Nanobody variants against a Streptomyces carrier domain-containing protein

The target is a carrier domain-containing protein from Streptomyces.

Target sequence: MNIREEVVTVLRGIGFRDDELTDGTVLAADLGIDSTELVEIVVALEQHFGIRVDMDEEGAFRTFGDLVACADRLMSVREG

Starting binder, a nanobody, numbered straight along its chain: QVQLQESGGGLVQAGGSLTLSCAVSGLTFSPKAMGWFRQAPGKEREFVAAIKIYFGTTYYTDSVKGRFTISRDNAKNTVFLQMNSLKPEDTAVYYCAAWEYNPLYSQLTPGNADYWGQGTQVTVSS

This is the structural model for those sequences.
């Protein structure tokens, strides 16, 4: 499973283009994602991967790379 | 070329209802957001309502909350503004607007909209 490609798939379904999504892409400043939309993205990722994200424990999601890193970490725990 | 086509304006008595619609064409992808502004004579164009096309999040100016409802069609290229309990102060030209990039709430302004319709007159008589 390619975690990054699966995260891209989720965000593509929300209307973001692949060329907008690099590890350094800032979710708020570059993609216009507000706090409510961030929660909805996280919920979409939970449903896609079958994981549970505790946003208080995960800290701030500032960049697209932060979303990928979170998914990668939680999928590793689930499988291991 | 991108076109926004408004319809549904007209004359209505206070307390009445109107539904505005706006269809966008000429974009490869649906806009990230669409919405409505209005301009009464001698006033600045003001924000009325917007919807994030993919997220479904809606935004309203305070004076229309509870009376106006914005929605989108399943194809994500048309938005509707249901206007209930209309008041004479709602009289204005209503302009449809679209954003190609996902706007923050603070960017729901005339200066940040990428495309505009020609406007449709709504007149509410007392």
């Amino acid at each position: 499973m390619n975690i990054r490609e699966e995260v891209v798939t989720v965000l593509r379904g929300i209307g973001f283009r692949d060329d907008e999504l690099t590890d350094g892409t800032v979710l708020a400043a570059d993609l216009g994602i507000d706090s409510t939309e961030l929660v909805e993205i996280v919920v979409a990722l939970e449903q896609h991967f079958g994981i549970r994200v505790d946003m208080d424990e995960e800290g701030a999601f500032r960049t697209f790379g932060d979303l990928v890193a979170c998914a990668d970490r939680l999928m590793s725990v689930r499988e291991g | 070329q991108v076109q926004l086509q408004e319809s549904g304006g007209g004359l209505v008595q206070a307390g009445g209802s109107l539904t505005l619609s706006c269809a966008v064409s000429g974009l490869t992808f649906s806009p990230k957001a669409m919405g409505w502004f209005r301009q009464a004579p001698g006033k600045e164009r003001e924000f009325v309502a917007a919807i994030k096309i993919y997220f479904g999040t809606t935004y309203y100016t305070d004076s229309v909350k509870g009376r106006f409802t914005i929605s989108r069609d399943n194809a994500k290229n048309t938005v509707f503004l249901q206007m209930n309990s209309l008041k004479p102060e709602d009289t204005a030209v209503y302009y449809c607007a679209a954003w190609e990039y996902n706007p923050l709430y603070s960017q729901l302004t005339p200066g940040n909209a990428d495309y505009w319709g020609q406007g449709t007159q709504v007149t509410v008589s007392s």

The binding changes described here reflect how a structure prediction model scores the interface of each variant, so structures and outcomes alike are computed, not measured.

The first variant carries F55V, in CDR2. If F55V is introduced into the binder, binding to the target is predicted to weaken. In the starting design, F55 is modelled against the target's I14, F16, E37 and I41, a mostly greasy patch. With valine there, the model no longer settles on a reliable placement, so the new contacts can't be read. The likely reason is that valine is smaller and has no aromatic ring to cover that patch. F55 stays.

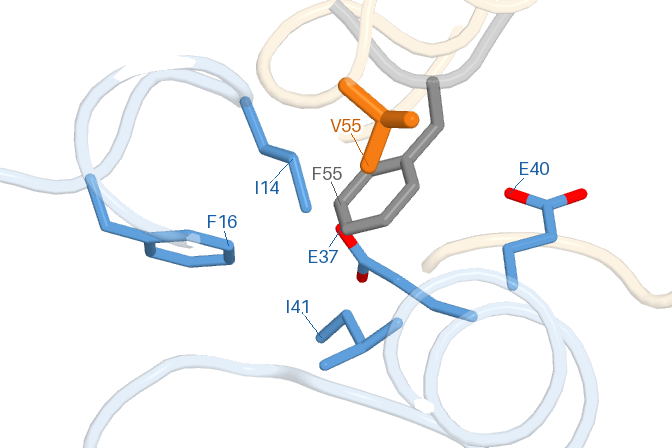
Close-up of F55V, with the old side chain in gray, the new one in orange, and the target's I14, F16, E37, E40 and I41 in blue. Only one of the repeated predictions is pictured each time, with dashes for its possible hydrogen bonds; only those that persist from model to model count as bonds in the text.

The next mutation is N102D, in CDR3. With N102D, the binder likely ranks below the best design so far, which is still the starting design. N102 is a hub in that model: its side chain hydrogen-bonds to the backbone of the target's L31 and G32, and also to the target's E37. Aspartate is almost the same size but negatively charged, and it would sit beside E37, which is negative too. Repulsion is a plausible cause, though the variant's own pose is too uncertain to show it.

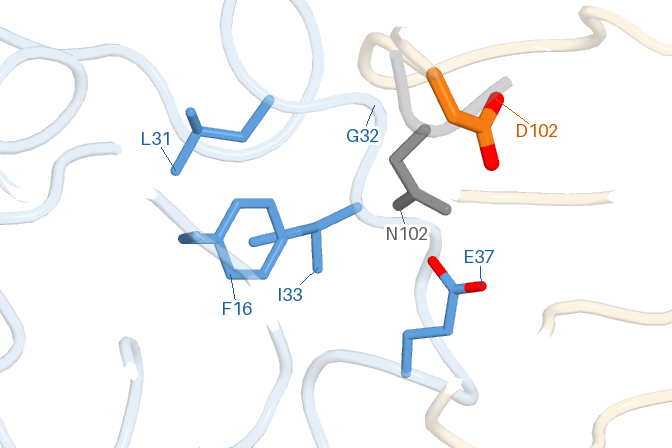
Close-up of N102D, laid onto the earlier design's pose, with the target's F16, L31, G32, I33 and E37.

The same asparagine is then changed by N102A. The N102A variant — a predicted drop; it is expected to bind the target worse. Alanine is small and uncharged, so it brings no repulsion, but it also has no polar group with which to replace the hydrogen bonds to L31, G32 and E37 of the target. Losing them probably accounts for the result. N102 is kept.

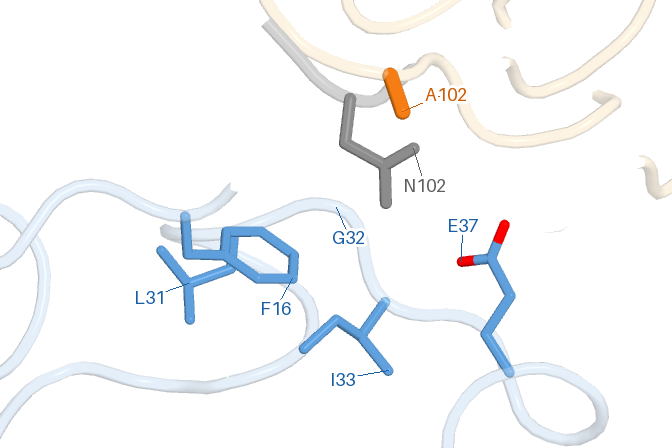
Close-up of N102A, laid onto the earlier design's pose, with the target's F16, L31, G32, I33 and E37.

It is N102F whose consequences for binding come next: binding is predicted to worsen. Phenylalanine offers bulk and an aromatic ring where asparagine offered polar groups. The target's backbone at L31 and G32 and the acid of E37 call for a polar partner, and a greasy ring can't be one. That is the likely problem, although the model gives no dependable picture of where the ring would go. The starting design remains the best so far.

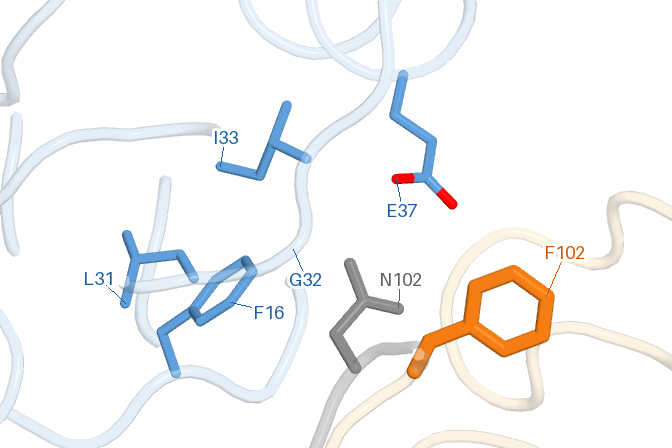
Close-up of N102F, laid onto the earlier design's pose, with the target's F16, L31, G32, I33 and E37.

Two mutations now come together, Y54D in CDR2 and P103I in CDR3. Our calculations indicate that the pair disfavors complex formation with the target. Y54 rests against the target's I14 and G15, while P103 only grazes G32. Swapping an aromatic side chain for a charged one beside I14 looks like the costlier change, but the two mutations were not separated, so neither can be blamed with certainty. Neither is carried forward.

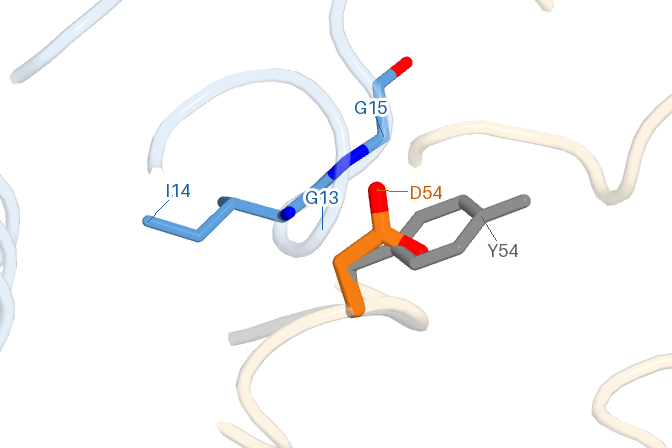
Close-up of Y54D, laid onto the earlier design's pose, with the target's G13, I14 and G15.

Position 55 returns with F55I. The binder with F55I is predicted to underperform the best design so far. Isoleucine is greasy and bulkier than valine, so it might seem a fair stand-in against the target's I14, F16 and I41. Yet the model again loses its grip on the pose. Since isoleucine keeps the greasy character, the missing piece may be the flat aromatic ring. F55 stays.

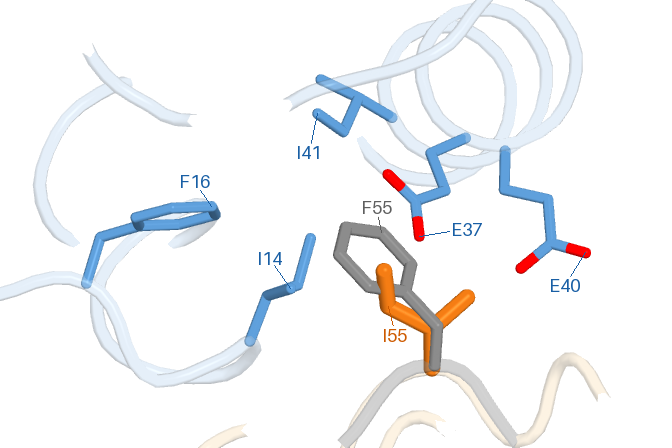
Close-up of F55I, laid onto the earlier design's pose, with the target's I14, F16, E37, E40 and I41.

The next variant has two CDR2 mutations, K52N and F55H. If K52N and F55H are introduced into the binder, binding to the target is expected to weaken. K52 forms a salt bridge with the target's E37, which neutral asparagine can't do. Histidine keeps a ring at position 55, but a smaller and more polar one than phenylalanine's, facing the same greasy patch. Either change could hurt, and the pair doesn't show which matters more. Both original residues remain.

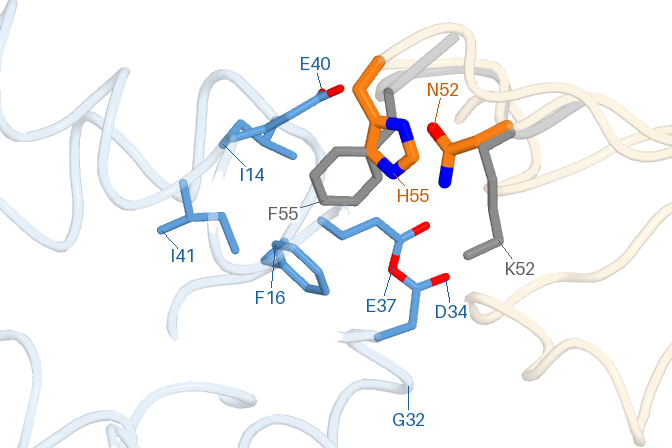
Close-up of K52N and F55H, laid onto the earlier design's pose, with the target's I14, F16, G32, D34, E37, E40 and I41.

Attention moves to CDR3 with L104Q. With L104Q, the binder likely ranks above the starting design. L104 lies against the target's G32, and in the model Q104 does the same, so the listed contacts don't explain the gain. One possibility is that a polar side chain is more comfortable than a greasy one at a spot where leucine found little greasy surface to cover. L104Q is carried forward, and the design that holds it is now the best so far.

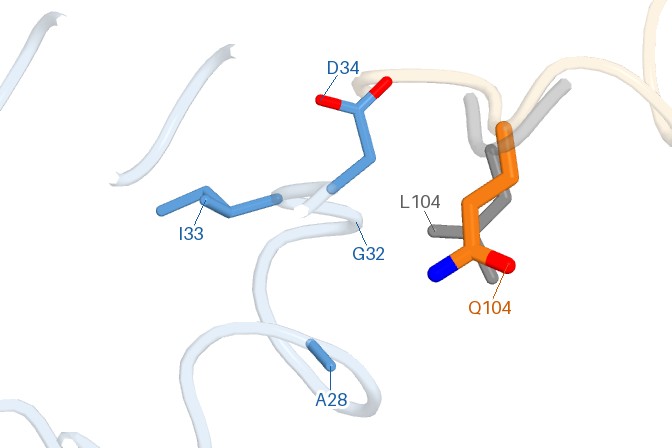
Close-up of L104Q, with the target's A28, G32, I33 and D34.

On that design, Y101F is tried in CDR3. The Y101F variant — no gain, no loss, by prediction. Y101 sits at the margin of the interface, just within reach of the target's R17 and E20, and F101 rests on E20. The mutation removes only the hydroxyl group, which makes no listed hydrogen bond to the target, so a flat result is unsurprising. With nothing gained, Y101 is retained.

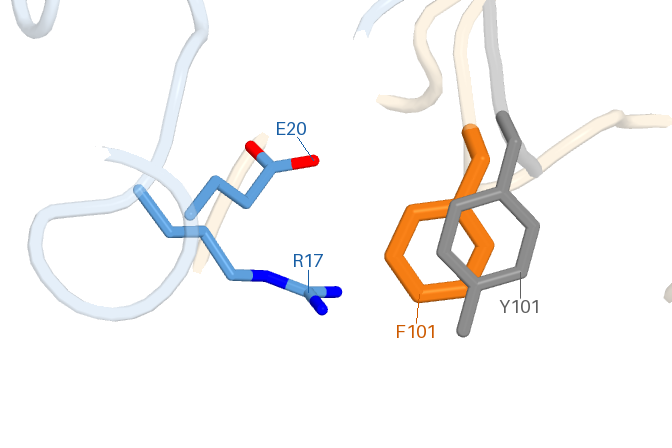
Close-up of Y101F, with the target's R17 and E20.

It is N102W whose consequences for binding are reported next: binding is predicted to worsen by a wide margin. Tryptophan is the largest side chain tried at this position, and it takes the place of a compact one that hydrogen-bonds to the target's L31 and G32 backbone and to E37. Both its bulk and the loss of that polar pairing probably count against it, and the pose can't be trusted for finer detail. N102 is kept once more.

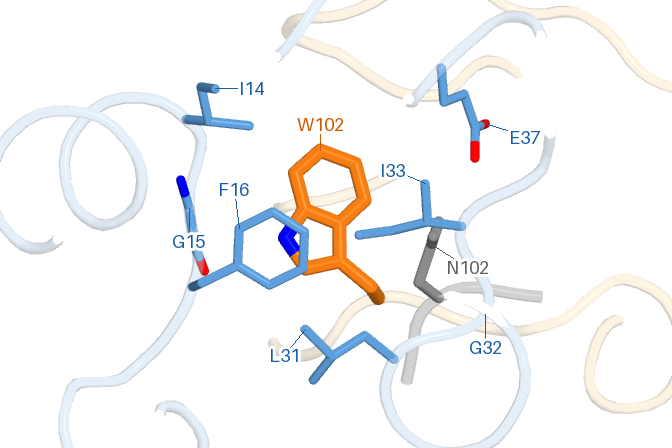
Close-up of N102W, with the target's I14, G15, F16, L31, G32, I33 and E37.

Next comes a pair, F29S in CDR1 and N112G near the end of CDR3. Our calculations indicate that these two together strongly favor complex formation with the target. F29 leans on the target's R17, whereas S29 has no steady contact; residue 112 has none before or after. What changes is the pose, which shifts as a whole. F55 now also reaches the target's E40, T57 hydrogen-bonds to E37, and Y101 packs on G15. In exchange, N102 loses its bond to the L31 backbone and Y54 its contact with G15, while K32 no longer sits near the like-charged R17. The gain seems to come from this resettling, but the pair can't be split to say which mutation allows it. Both are carried forward.

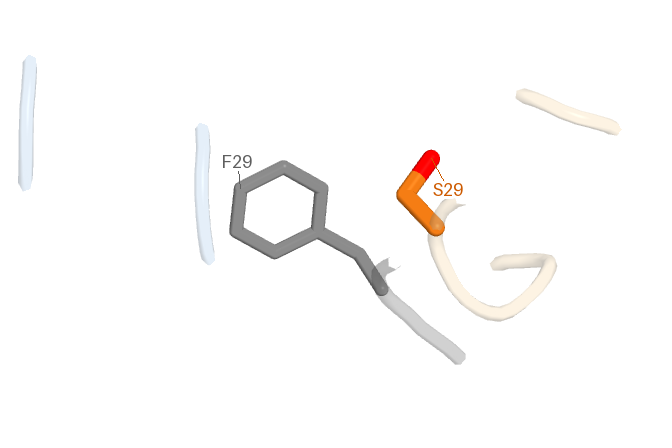
Close-up of F29S, with the old binder laid onto the new pose and no target residue close enough to be drawn.

In the shifted pose, Y101 is tested with Y101E. The binder with Y101E is predicted to fall far short of the best design so far. Y101 now packs on the target's G15, F16 and R17, a much fuller contact than before. Glutamate might have been expected to pair with positively charged R17, but the prediction gives no sign of a benefit. Putting a charge where a ring lay against F16 is the likely cost. Y101 stays.

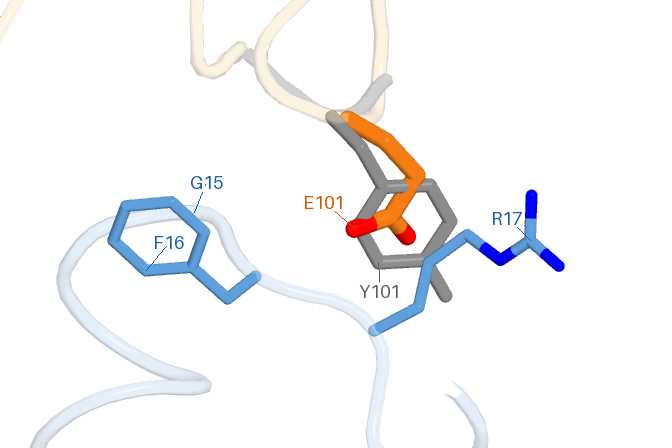
Close-up of Y101E, laid onto the earlier design's pose, with the target's G15, F16 and R17.

F55W brings a larger aromatic side chain to CDR2. If F55W is introduced into the binder, binding to the target is predicted to weaken greatly. F55 now touches the target's I14, F16, E37, E40 and I41, so it is well surrounded. Tryptophan keeps the aromatic character, which suggests that size is the trouble here: the space that holds phenylalanine may have no room for more. F55 is kept.

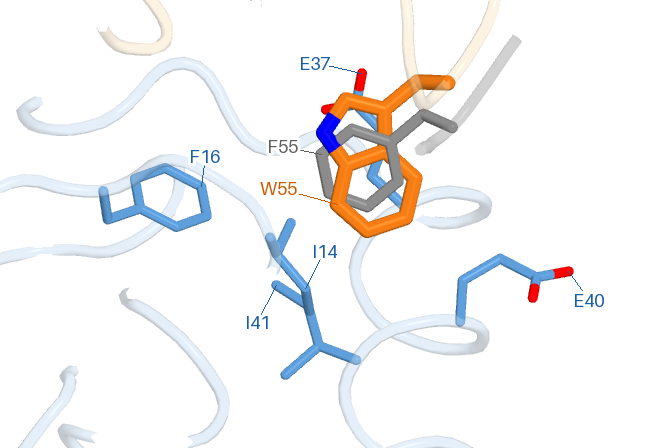
Close-up of F55W, with the target's I14, F16, E37, E40 and I41.

N102D is tried again, now in the shifted pose. With N102D, the binder likely ranks far below the best design so far. The surroundings of N102 have changed: its side chain hydrogen-bonds to the backbone of the target's I14, its own backbone bonds to that of G15, and it also packs on G15. Aspartate matches asparagine in size, so its negative charge is the probable culprit in this setting too. N102 remains.

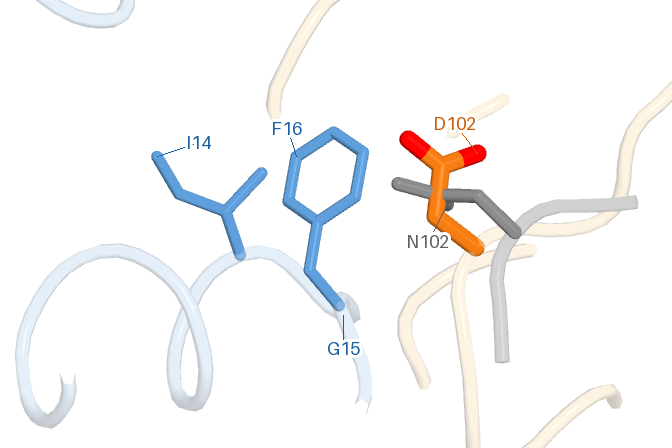
Close-up of N102D in the later design, with the target's I14, G15 and F16.

Y101V follows in CDR3. The Y101V variant — again no gain, no loss, by prediction. Valine still packs on the target's G15 and R17 but gives up the contact with F16. That the smaller side chain holds its own suggests this position needs an uncharged residue more than it needs a ring. The best design so far is unchanged and keeps Y101.

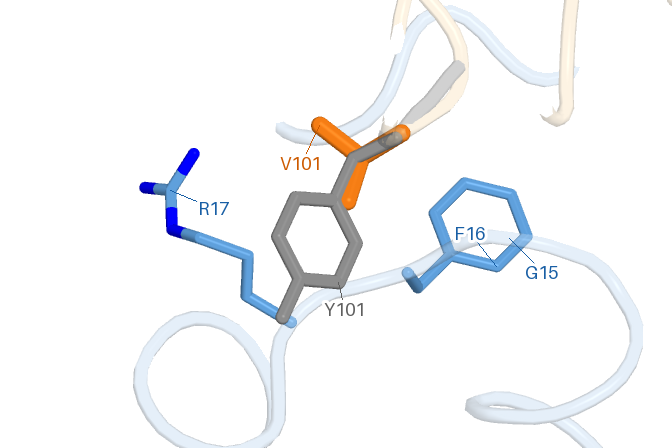
Close-up of Y101V, with the target's G15, F16 and R17.

It is Q104T whose consequences for binding come next: binding is predicted to improve by a wide margin. In the shifted pose, Q104 hydrogen-bonds to the backbone of the target's D30 and packs on L31. T104 keeps the L31 contact but not that hydrogen bond, so the gain must lie elsewhere. In the model, K52 adds a hydrogen bond to the backbone of G32, and N102 comes to rest on F16. A shorter side chain that is still polar may let the neighboring residues settle closer. Q104T is carried forward.

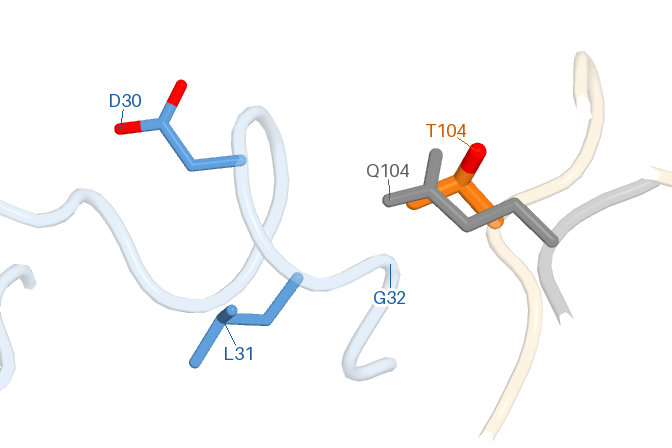
Close-up of Q104T, with the target's D30, L31 and G32.

Two CDR3 mutations, N102D and T104L, are then made together. Our calculations indicate that the pair strongly disfavors complex formation with the target. N102 now bonds through its side chain to the backbone of the target's I14 and G15, and T104 packs on L31. N102D has already been predicted to hurt on its own in two earlier designs, so it probably contributes here. What leucine adds at position 104 can't be told from this pair. Neither mutation is kept.

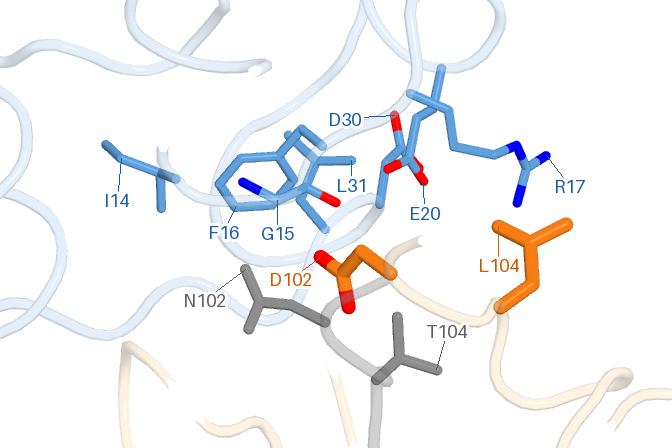
Close-up of N102D and T104L, with the target's I14, G15, F16, R17, E20, D30 and L31.

Y101R puts a positive charge in CDR3. The binder with Y101R is predicted to do far worse than the best design so far. Y101 packs on the target's G15, F16 and R17, and arginine would bring its charge close to the like charge of R17. Since glutamate, with the opposite charge, also fared badly here, the simplest reading is that this spot does not welcome a charge of either sign. Y101 stays.

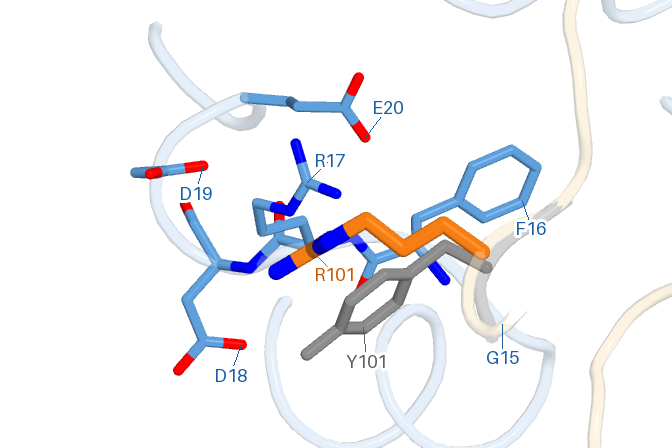
Close-up of Y101R, laid onto the earlier design's pose, with the target's G15, F16, R17, D18, D19 and E20.

The last variant is Y54M, in CDR2. If Y54M is introduced into the binder, binding to the target is expected to weaken greatly. Y54 packs on the target's I14. Methionine is greasy too, but flexible and without a ring, so the loss of a flat aromatic side chain may be what matters. The model offers no reliable pose to confirm it. Y54 is kept.

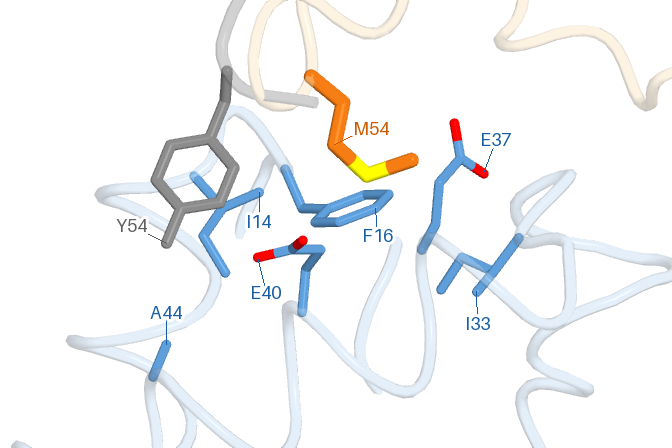
Close-up of Y54M, with the target's I14, F16, I33, E37, E40 and A44.

The best design overall is therefore the one reached with Q104T. It differs from the starting binder by F29S, L104T and N112G, and is predicted to bind far better than that binder.

Final sequence: QVQLQESGGGLVQAGGSLTLSCAVSGLTSSPKAMGWFRQAPGKEREFVAAIKIYFGTTYYTDSVKGRFTISRDNAKNTVFLQMNSLKPEDTAVYYCAAWEYNPTYSQLTPGGADYWGQGTQVTVSS

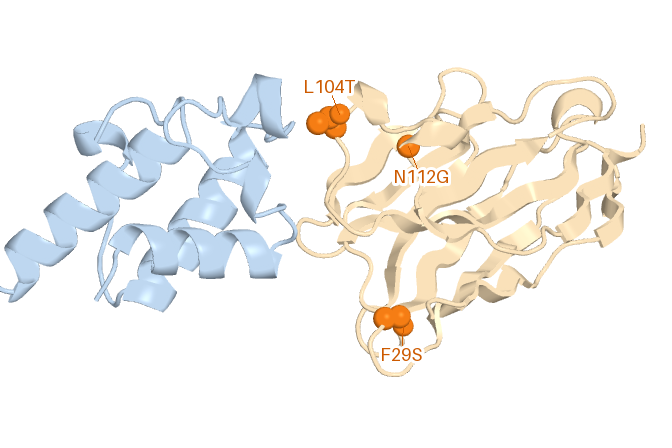
The whole final complex, with the target in pale blue, the binder in pale orange, and the side chains that differ from the start as orange spheres.

What the predictions favor against this target is a binder that covers the greasy patch around I14, F16 and I41 while answering the acid of E37 beside it. F55 is at the center of that patch. Valine, isoleucine and tryptophan each lose there, and histidine loses in company with K52N, so phenylalanine looks like the right size and shape. Y54 covers I14, and an aromatic side chain seems best: methionine does far worse, and aspartate also fails, though alongside a second mutation. K52 pairs with E37, so a positive charge makes sense there, but its only test was in a pair.

Position 102 calls for asparagine. Small, large, greasy and charged replacements all lose, which points to a compact, neutral, polar side chain that can bond to the target's backbone. Position 101 is more forgiving: phenylalanine and valine hold level with tyrosine, while glutamate and arginine do far worse, so the advice is to keep it uncharged. At position 104, small and polar is favored, with threonine ahead of glutamine and glutamine ahead of leucine.

Residues away from the contacts can matter as well. F29S and N112G together bring a large predicted gain without a steady contact of their own, although their separate shares are unknown. The main things to avoid are a charge at position 101, an acid at position 102, and any trade of the aromatic residue at position 55 for something smaller or larger.